Interviewer: The target is a glyoxalase/bleomycin resistance protein/dioxygenase from Pseudomonadota.

Target sequence: MQELRFHHVGIPTSEKLPEADHNEKLKLTATGYFDGPYAIEWMNFDDDNPLPDVIKTTPHVAYVVDDLHEALKGKNVILPPQSPAEGVWVAFIQDGRNLIELMQFYRPEQEIWPHPDKFRL

Starting nanobody: DVQLVESGGGLVQPGGSLRLSCAASGRTSSIGLMGWFRQAPGKEREFIGAIEWRGGYTYYALSEKGRFTISRDNSKNTLYLQMNSLRPEDTAVYYCAAWGEGDYFGIEAYYWGQGTLVTVSS

Modelled complex:
Amino acid sequence: MQELRFHHVGIPTSEKLPEADHNEKLKLTATGYFDGPYAIEWMNFDDDNPLPDVIKTTPHVAYVVDDLHEALKGKNVILPPQSPAEGVWVAFIQDGRNLIELMQFYRPEQEIWPHPDKFRL
Amino acid sequence: DVQLVESGGGLVQPGGSLRLSCAASGRTSSIGLMGWFRQAPGKEREFIGAIEWRGGYTYYALSEKGRFTISRDNSKNTLYLQMNSLRPEDTAVYYCAAWGEGDYFGIEAYYWGQGTLVTVSS
Repeated sequence: MQELRFHHVGIPTSEKLPEADHNEKLKLTATGYFDGPYAIEWMNFDDDNPLPDVIKTTPHVAYVVDDLHEALKGKNVILPPQSPAEGVWVAFIQDGRNLIELMQFYRPEQEIWPHPDKFRL
Repeated sequence: DVQLVESGGGLVQPGGSLRLSCAASGRTSSIGLMGWFRQAPGKEREFIGAIEWRGGYTYYALSEKGRFTISRDNSKNTLYLQMNSLRPEDTAVYYCAAWGEGDYFGIEAYYWGQGTLVTVSS
């Protein structure tokens, strides 16, 4: 059984999020989970975003795994492995009421996005 | 780009089986993932399962576990959905989908077939 390492909480909102940049490719506006010490990401999805409605309406918890394929075996997959940016694969599963994002990094996380250094809090 | 054509739909009695096919053509070398969705009348499109085109790993929605099997034939660029123990609630239009290798979140990475109707009825 693969160990799960907490990464962030994602929260959908209808608020505009003026402090965040719109991502045209992903069709959403989101704060970064790295924008503060608490690993919380707020997400406003464009009206025409094609993701499943449950992802666009339900808070999720994200975990990093070492082997995404192994972590997904036997799970209720609602979004198969997909890449929101080069160097990371993500998938969504649902376990009862729990909406879970599983992530696998192929590059150091700080190289994928221009992140604030965690030690700059 | 990639073109997807589904076939194999039709009328089947409860408890029966069907195999759906999805033939891919065009720039098929760019495909990373292929899968199946379905949409019953008055419902939202529902993910069934997918297979990684090169690695062969499969993923399923829980509701399909045990009755449906996804496979592929690389020599024919064809994806299959084997459906067993069919029930009336499986009645839907079944769609094939493909995603580009390494990048799926963009809408431009999604390719869809026209759909094939499966009706499960006495």

Designer: All structures and outcomes here are computed predictions, not measurements.

Interviewer: Suppose the nanobody, numbered sequentially, gets Y59W+F105L+G106N. What happens to binding?

Designer: Predicted binding falls sharply. Binder Y59 hydrogen-bonds to target H69, F105 rests against target L26, L79, P84 and V90, and G106 has no lasting contact. The variant has no reliable pose, so the cause is unclear.

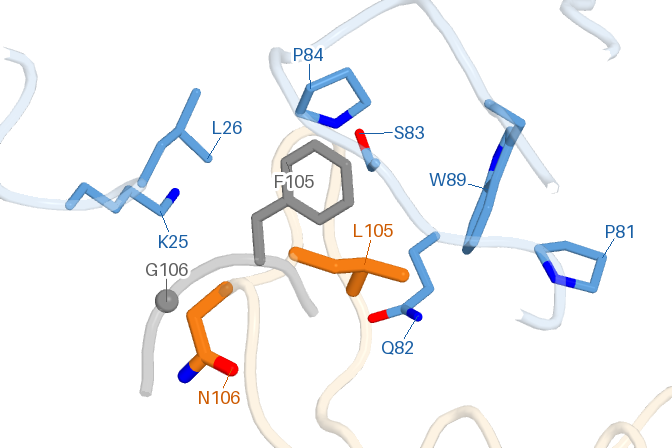
F105L+G106N overlaid on the earlier pose near target L26, S83 and P84, with old side chains gray, new ones orange and target residues blue. These views use one predicted model apiece and draw its polar contacts as dashes; the text follows the consensus of the predictions, so the two can differ.

Interviewer: What happens in the L33F+F105E variant?

Designer: Predicted binding rises greatly, making this the current lead. In CDR1, residue 33 trades target P80 for P81 and W89, while in CDR3, residue 105 gives up its hydrophobic contacts. The pose shifts, and binder W99 and E44 gain hydrogen bonds to the target backbone at P81 and D53. An aromatic ring plausibly suits proline and tryptophan, but either mutation could be responsible.

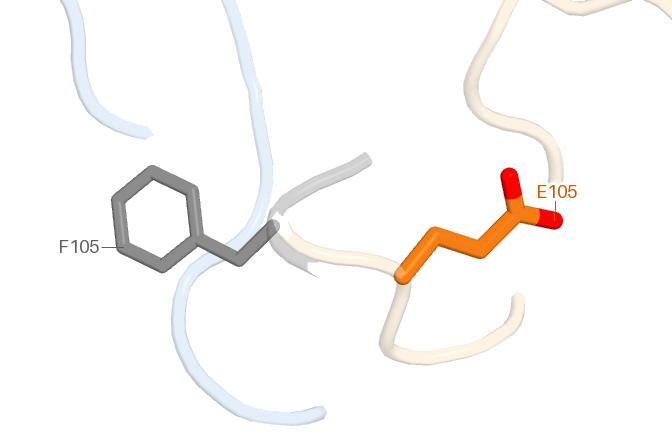
F105E, with the old binder overlaid on the new pose and no target residue close enough to draw.

Interviewer: Y59K+G100D: keep or toss?

Designer: Toss; modelled binding is far worse, with no dependable pose. Binder Y59 lies against target H69, L72 and P81, and G100 grazes target W89. Charges may be unwelcome beside these largely nonpolar surfaces.

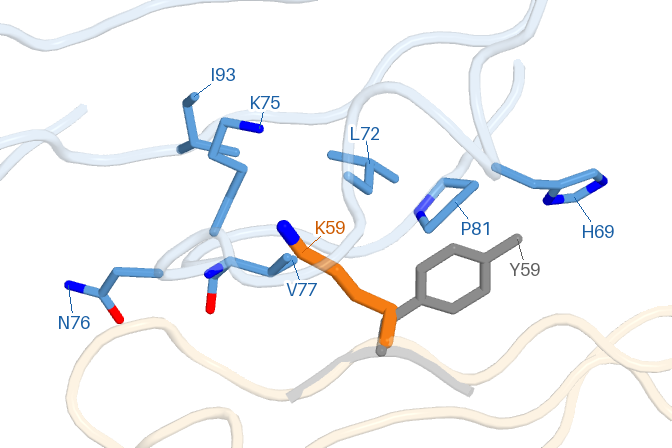
Y59K overlaid on the earlier pose near target H69, L72 and P81.

Interviewer: Any binding benefit from Y104I+E108D?

Designer: None; it's a large predicted liability. In CDR3, Y104 covers target S83, A85 and E86, and E108 forms a salt bridge with target K27. Shorter side chains might not reach, though the variant can't be placed reliably enough to tell.

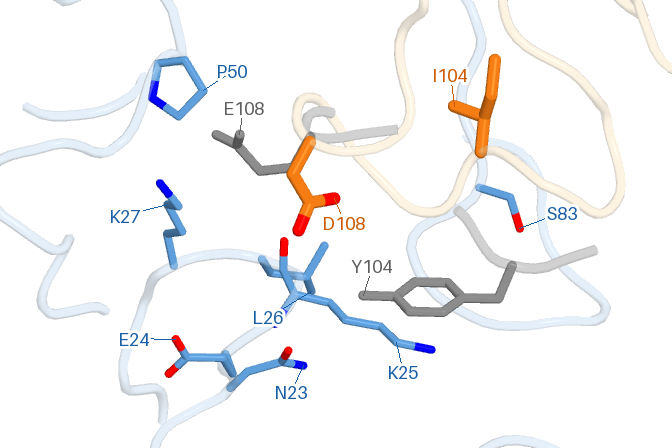
Y104I+E108D overlaid on the earlier pose near target K27, P50 and S83.

Interviewer: Is A50E+I107W+Y110V stronger or weaker than the current lead?

Designer: Much weaker, as predicted, with no settled pose. Binder A50 and Y110 skim target P80, and I107 sits against target P50 and L51. A charge beside proline or crowding at 107 could each hurt.

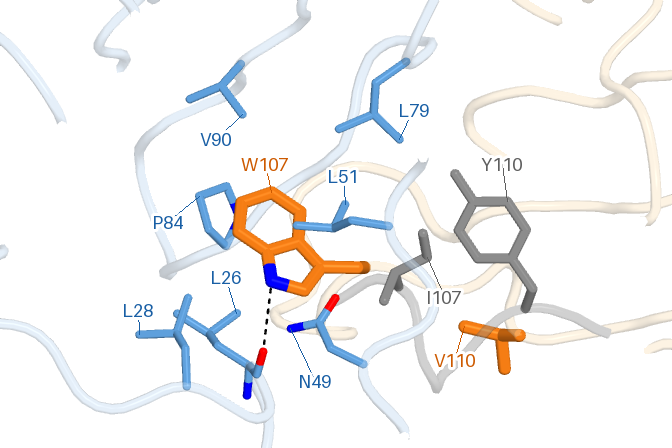
I107W+Y110V with target L26, L51, L79 and P84.

Interviewer: Say we introduce Y59G+Y104H. How does binding respond?

Designer: It's predicted to drop steeply, and the pose is uncertain. Glycine removes the ring and hydroxyl facing target H69, while histidine offers less surface to target S83, A85 and E86. Either loss may matter.

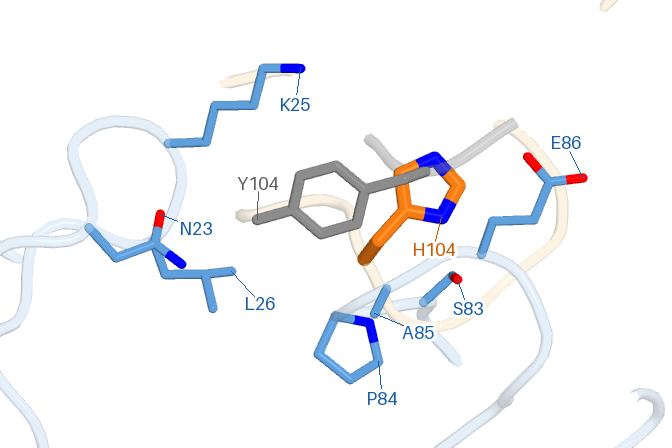
Y104H overlaid on the earlier pose near target S83, A85 and E86.

Interviewer: What happens to binding with Y57F+E101L+Y104F?

Designer: It's expected to go up, and this becomes the current lead. Binder F57 still meets target H69, and residue 101 still has no stable contact. F104 adds target K25, L26 and P84, while target E86 passes to binder D103. Losing the hydroxyl may suit that greasier patch, though no variant isolates it.

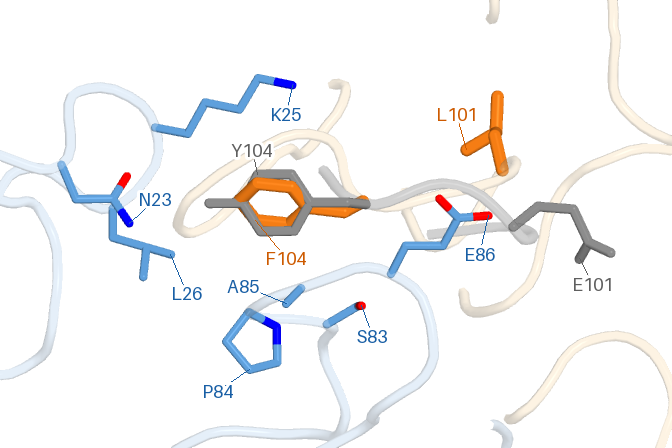
Y104F+E101L with target K25, L26, S83 and P84.

Interviewer: Keep or toss F57Y+E105D?

Designer: Toss; computed binding worsens greatly, with no trustworthy pose. Earlier leads tolerate Y57 against target H69, which casts suspicion on E105D. Yet binder E105 has no persistent contact, so the contacts don't explain this.

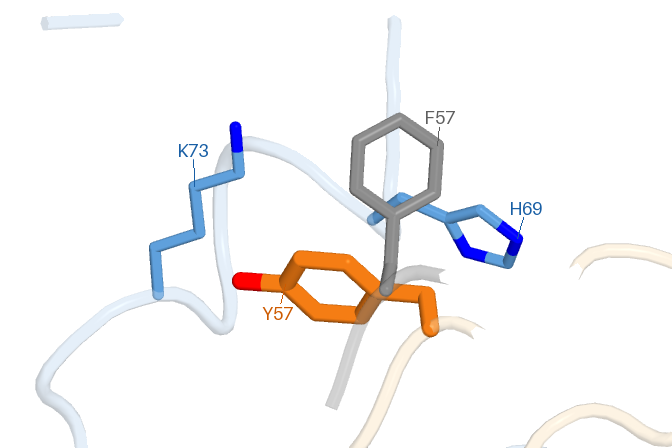
F57Y beside target H69 and K73.

Interviewer: Does F104G+E108I bring any benefit?

Designer: Yes, a predicted benefit, and it becomes the current lead. The ring's packing goes, but the G104 backbone hydrogen-bonds to target K25 and S83, and binder D103, E105 and G106 also bond to S83. Glycine's flexibility may let CDR3 lie closer. Residue 108 keeps target P50 and swaps L51 and Q82 for K25 and K27, whose long side chains offer nonpolar surface. Binder I107 lets go of K25, K27 and P50.

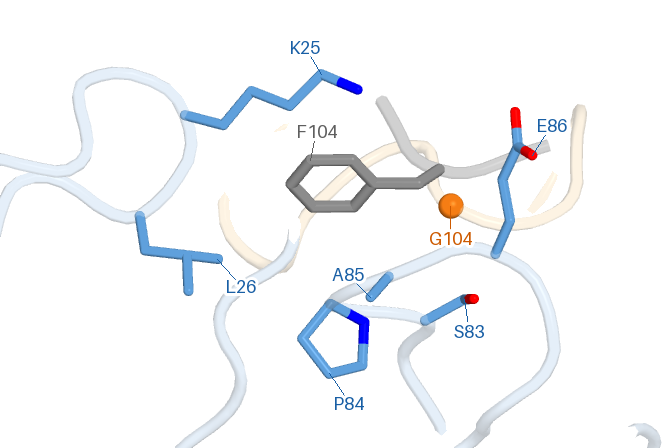
F104G beside target K25, S83 and P84.

Interviewer: Is F33M+Y110L a stronger or weaker binder?

Designer: Far weaker in the prediction. Binder M33 keeps target P81 but loses W89, and L110 lacks the tyrosine's hydrogen bond and packing with target Q82. Binder D103 also loses target S83, E86 and G87. New contacts from binder A50 and L101 apparently can't compensate.

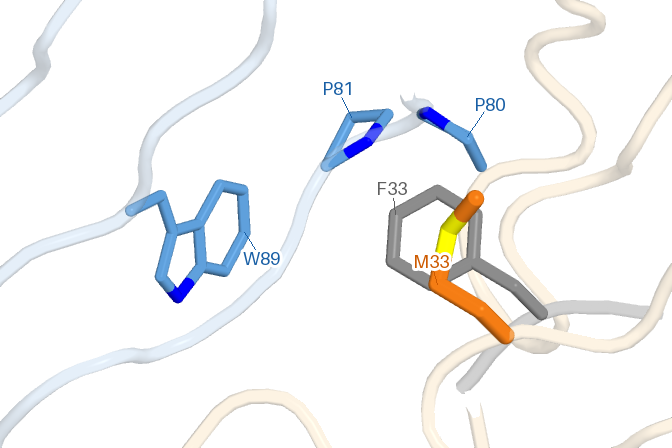
F33M beside target P80, P81 and W89.

Interviewer: If F33I+F57K goes in, what happens?

Designer: Modelled binding decreases greatly. Binder I33 reaches target W89 but not P81, and K57 still touches target H69. The backbone bond between binder Y60 and target V77 disappears. Isoleucine may be too small to span both partners, though the lysine could contribute.

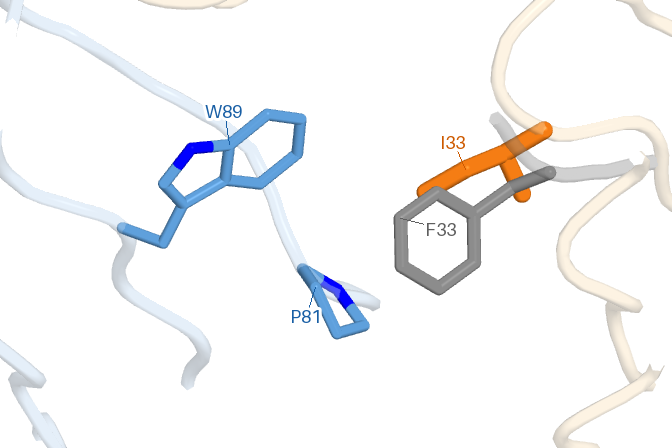
F33I beside target P81 and W89.

Interviewer: What does binding do in the Y59I+I107F variant?

Designer: It's predicted to stay about level, so the current lead stands. Binder I59 loses target H69 and L72, keeps P81 and adds V77. F107 extends its hydrophobic contacts to target L79 and V90. Gains and losses may cancel.

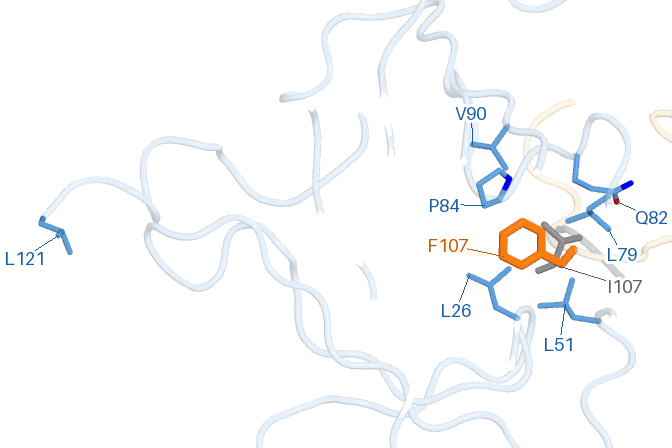
I107F among target L26, L51, L79 and V90.

Interviewer: G100A+E105D: keep or toss?

Designer: Toss; expected binding is much worse. Residue 100 loses its faint touch on target W89, residue 105 loses its backbone bond to target S83, and binder D103 leaves target S83, E86 and G87. These small changes may reshape the loop.

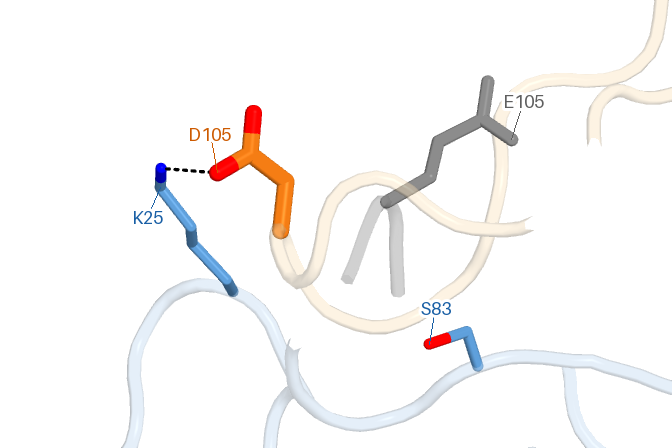
E105D near target K25 and S83.

Interviewer: Any gain from F33I+G104H?

Designer: None; it's a major predicted liability. Binder I33 holds target P81 but loses W89. H104 lacks glycine's backbone bonds to target K25 and S83, and the same D103 contacts vanish. Both mutations plausibly cost something.

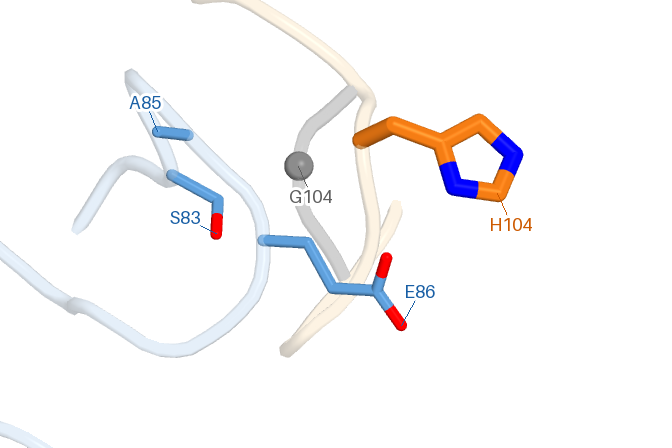
G104H near target S83, A85 and E86.

Interviewer: Is F57T+I107H stronger or weaker than the current lead?

Designer: Weaker, by prediction. Binder T57 only brushes target H69. H107 makes a backbone bond to target S83 but abandons L26, L51, Q82 and P84, a patch that probably prefers a nonpolar side chain. Binder E105 also approaches the like charge of target E86, and those D103 contacts go again.

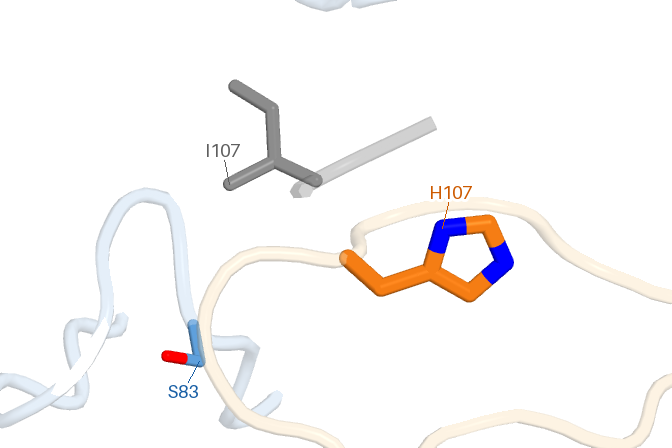
I107H near target S83, with the old binder overlaid on the new pose.

Interviewer: Suppose we introduce I107V+I108L. What happens?

Designer: Computed binding roughly stays put, and the current lead remains. The smaller V107 loses target L51, but L108 picks it up and bonds to target Q82 through its backbone, while leaving K25 and K27. The pair seems able to share out this surface.

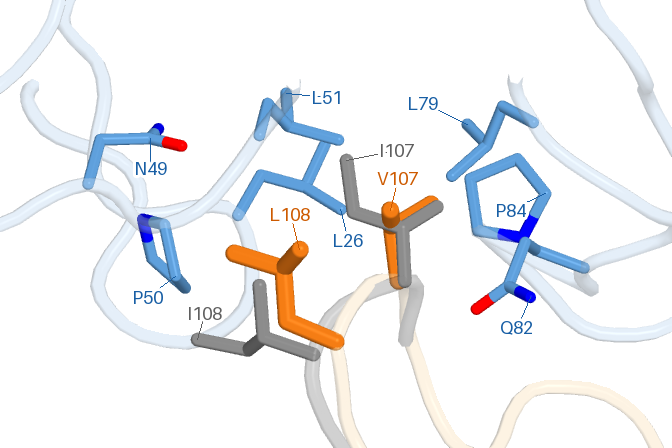
I107V+I108L among target L26, P50, L51 and Q82.

Interviewer: What happens to binding with F33E+Y59T+G102K?

Designer: It's predicted to go far down. Binder E33 loses target W89, T59 retains only target L72, and residue 102 has no regular contact either way. Replacing two aromatic rings with smaller polar groups probably sacrifices too much packing.

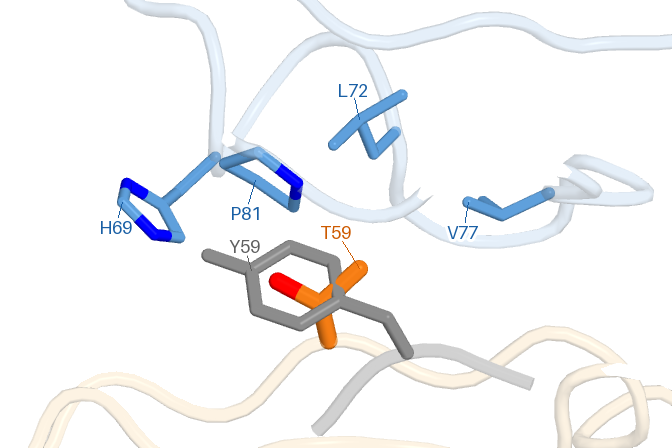
Y59T near target H69, L72 and P81.

Interviewer: F57D+G104E+I108W: keep or toss?

Designer: Toss; modelled binding worsens. Binder D57 still contacts target H69, and W108 leaves the target lysines to spread over L26, P50, L51, L79 and Q82. But E104 loses the backbone bonds to target K25 and S83, and binder D103 slips again. Broader packing may not repay the lost hydrogen bonds.

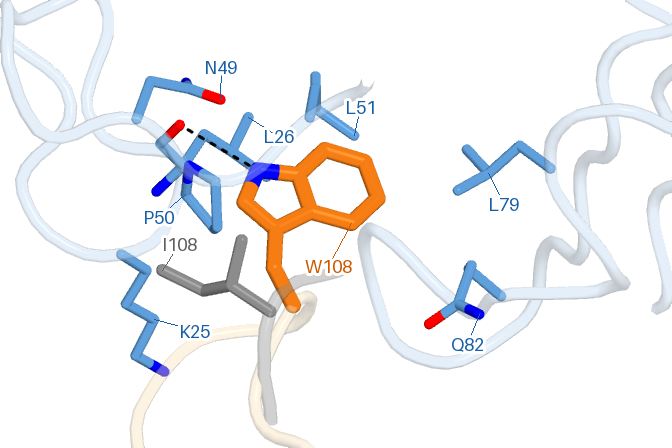
I108W among target L26, P50, L51 and L79.

Interviewer: Which design comes out best overall?

Designer: The one carrying L33F+Y57F+E101L+Y104G+F105E+E108I, predicted to bind far better than the start: DVQLVESGGGLVQPGGSLRLSCAASGRTSSIGFMGWFRQAPGKEREFIGAIEWRGGFTYYALSEKGRFTISRDNSKNTLYLQMNSLRPEDTAVYYCAAWGLGDGEGIIAYYWGQGTLVTVSS

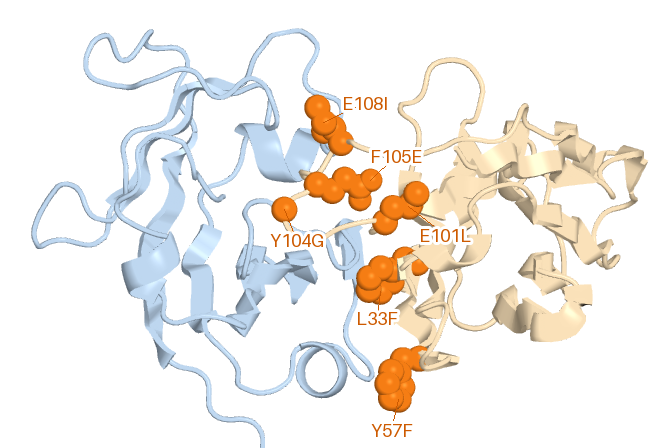
The final complex, with the target pale blue, the binder pale orange and side chains that differ from the start as orange spheres.

Interviewer: What does this target want from a binder?

Designer: The predictions favor phenylalanine at binder position 33, spanning target P81 and W89, and aromatic rings at 57 and 59 around target H69, although I59 is tolerated alongside F107. Binder F47 and W99 cover target P80, Y60 pairs with the backbone of target V77, and Y110 bonds to target Q82.

In CDR3, they favor glycine at 104 within a D103-to-G106 stretch that hydrogen-bonds to target S83, followed by hydrophobic side chains at 107 and 108 against target L26, P50 and L51.

They disfavor nonaromatic residues at 33, glycine, threonine or lysine at 59, histidine or glutamate at 104, aspartate at 105, and histidine or tryptophan at 107. Every variant combines mutations, so these preferences are inferences, but the recurring warning sign is CDR3 losing its hydrogen bonds around target S83.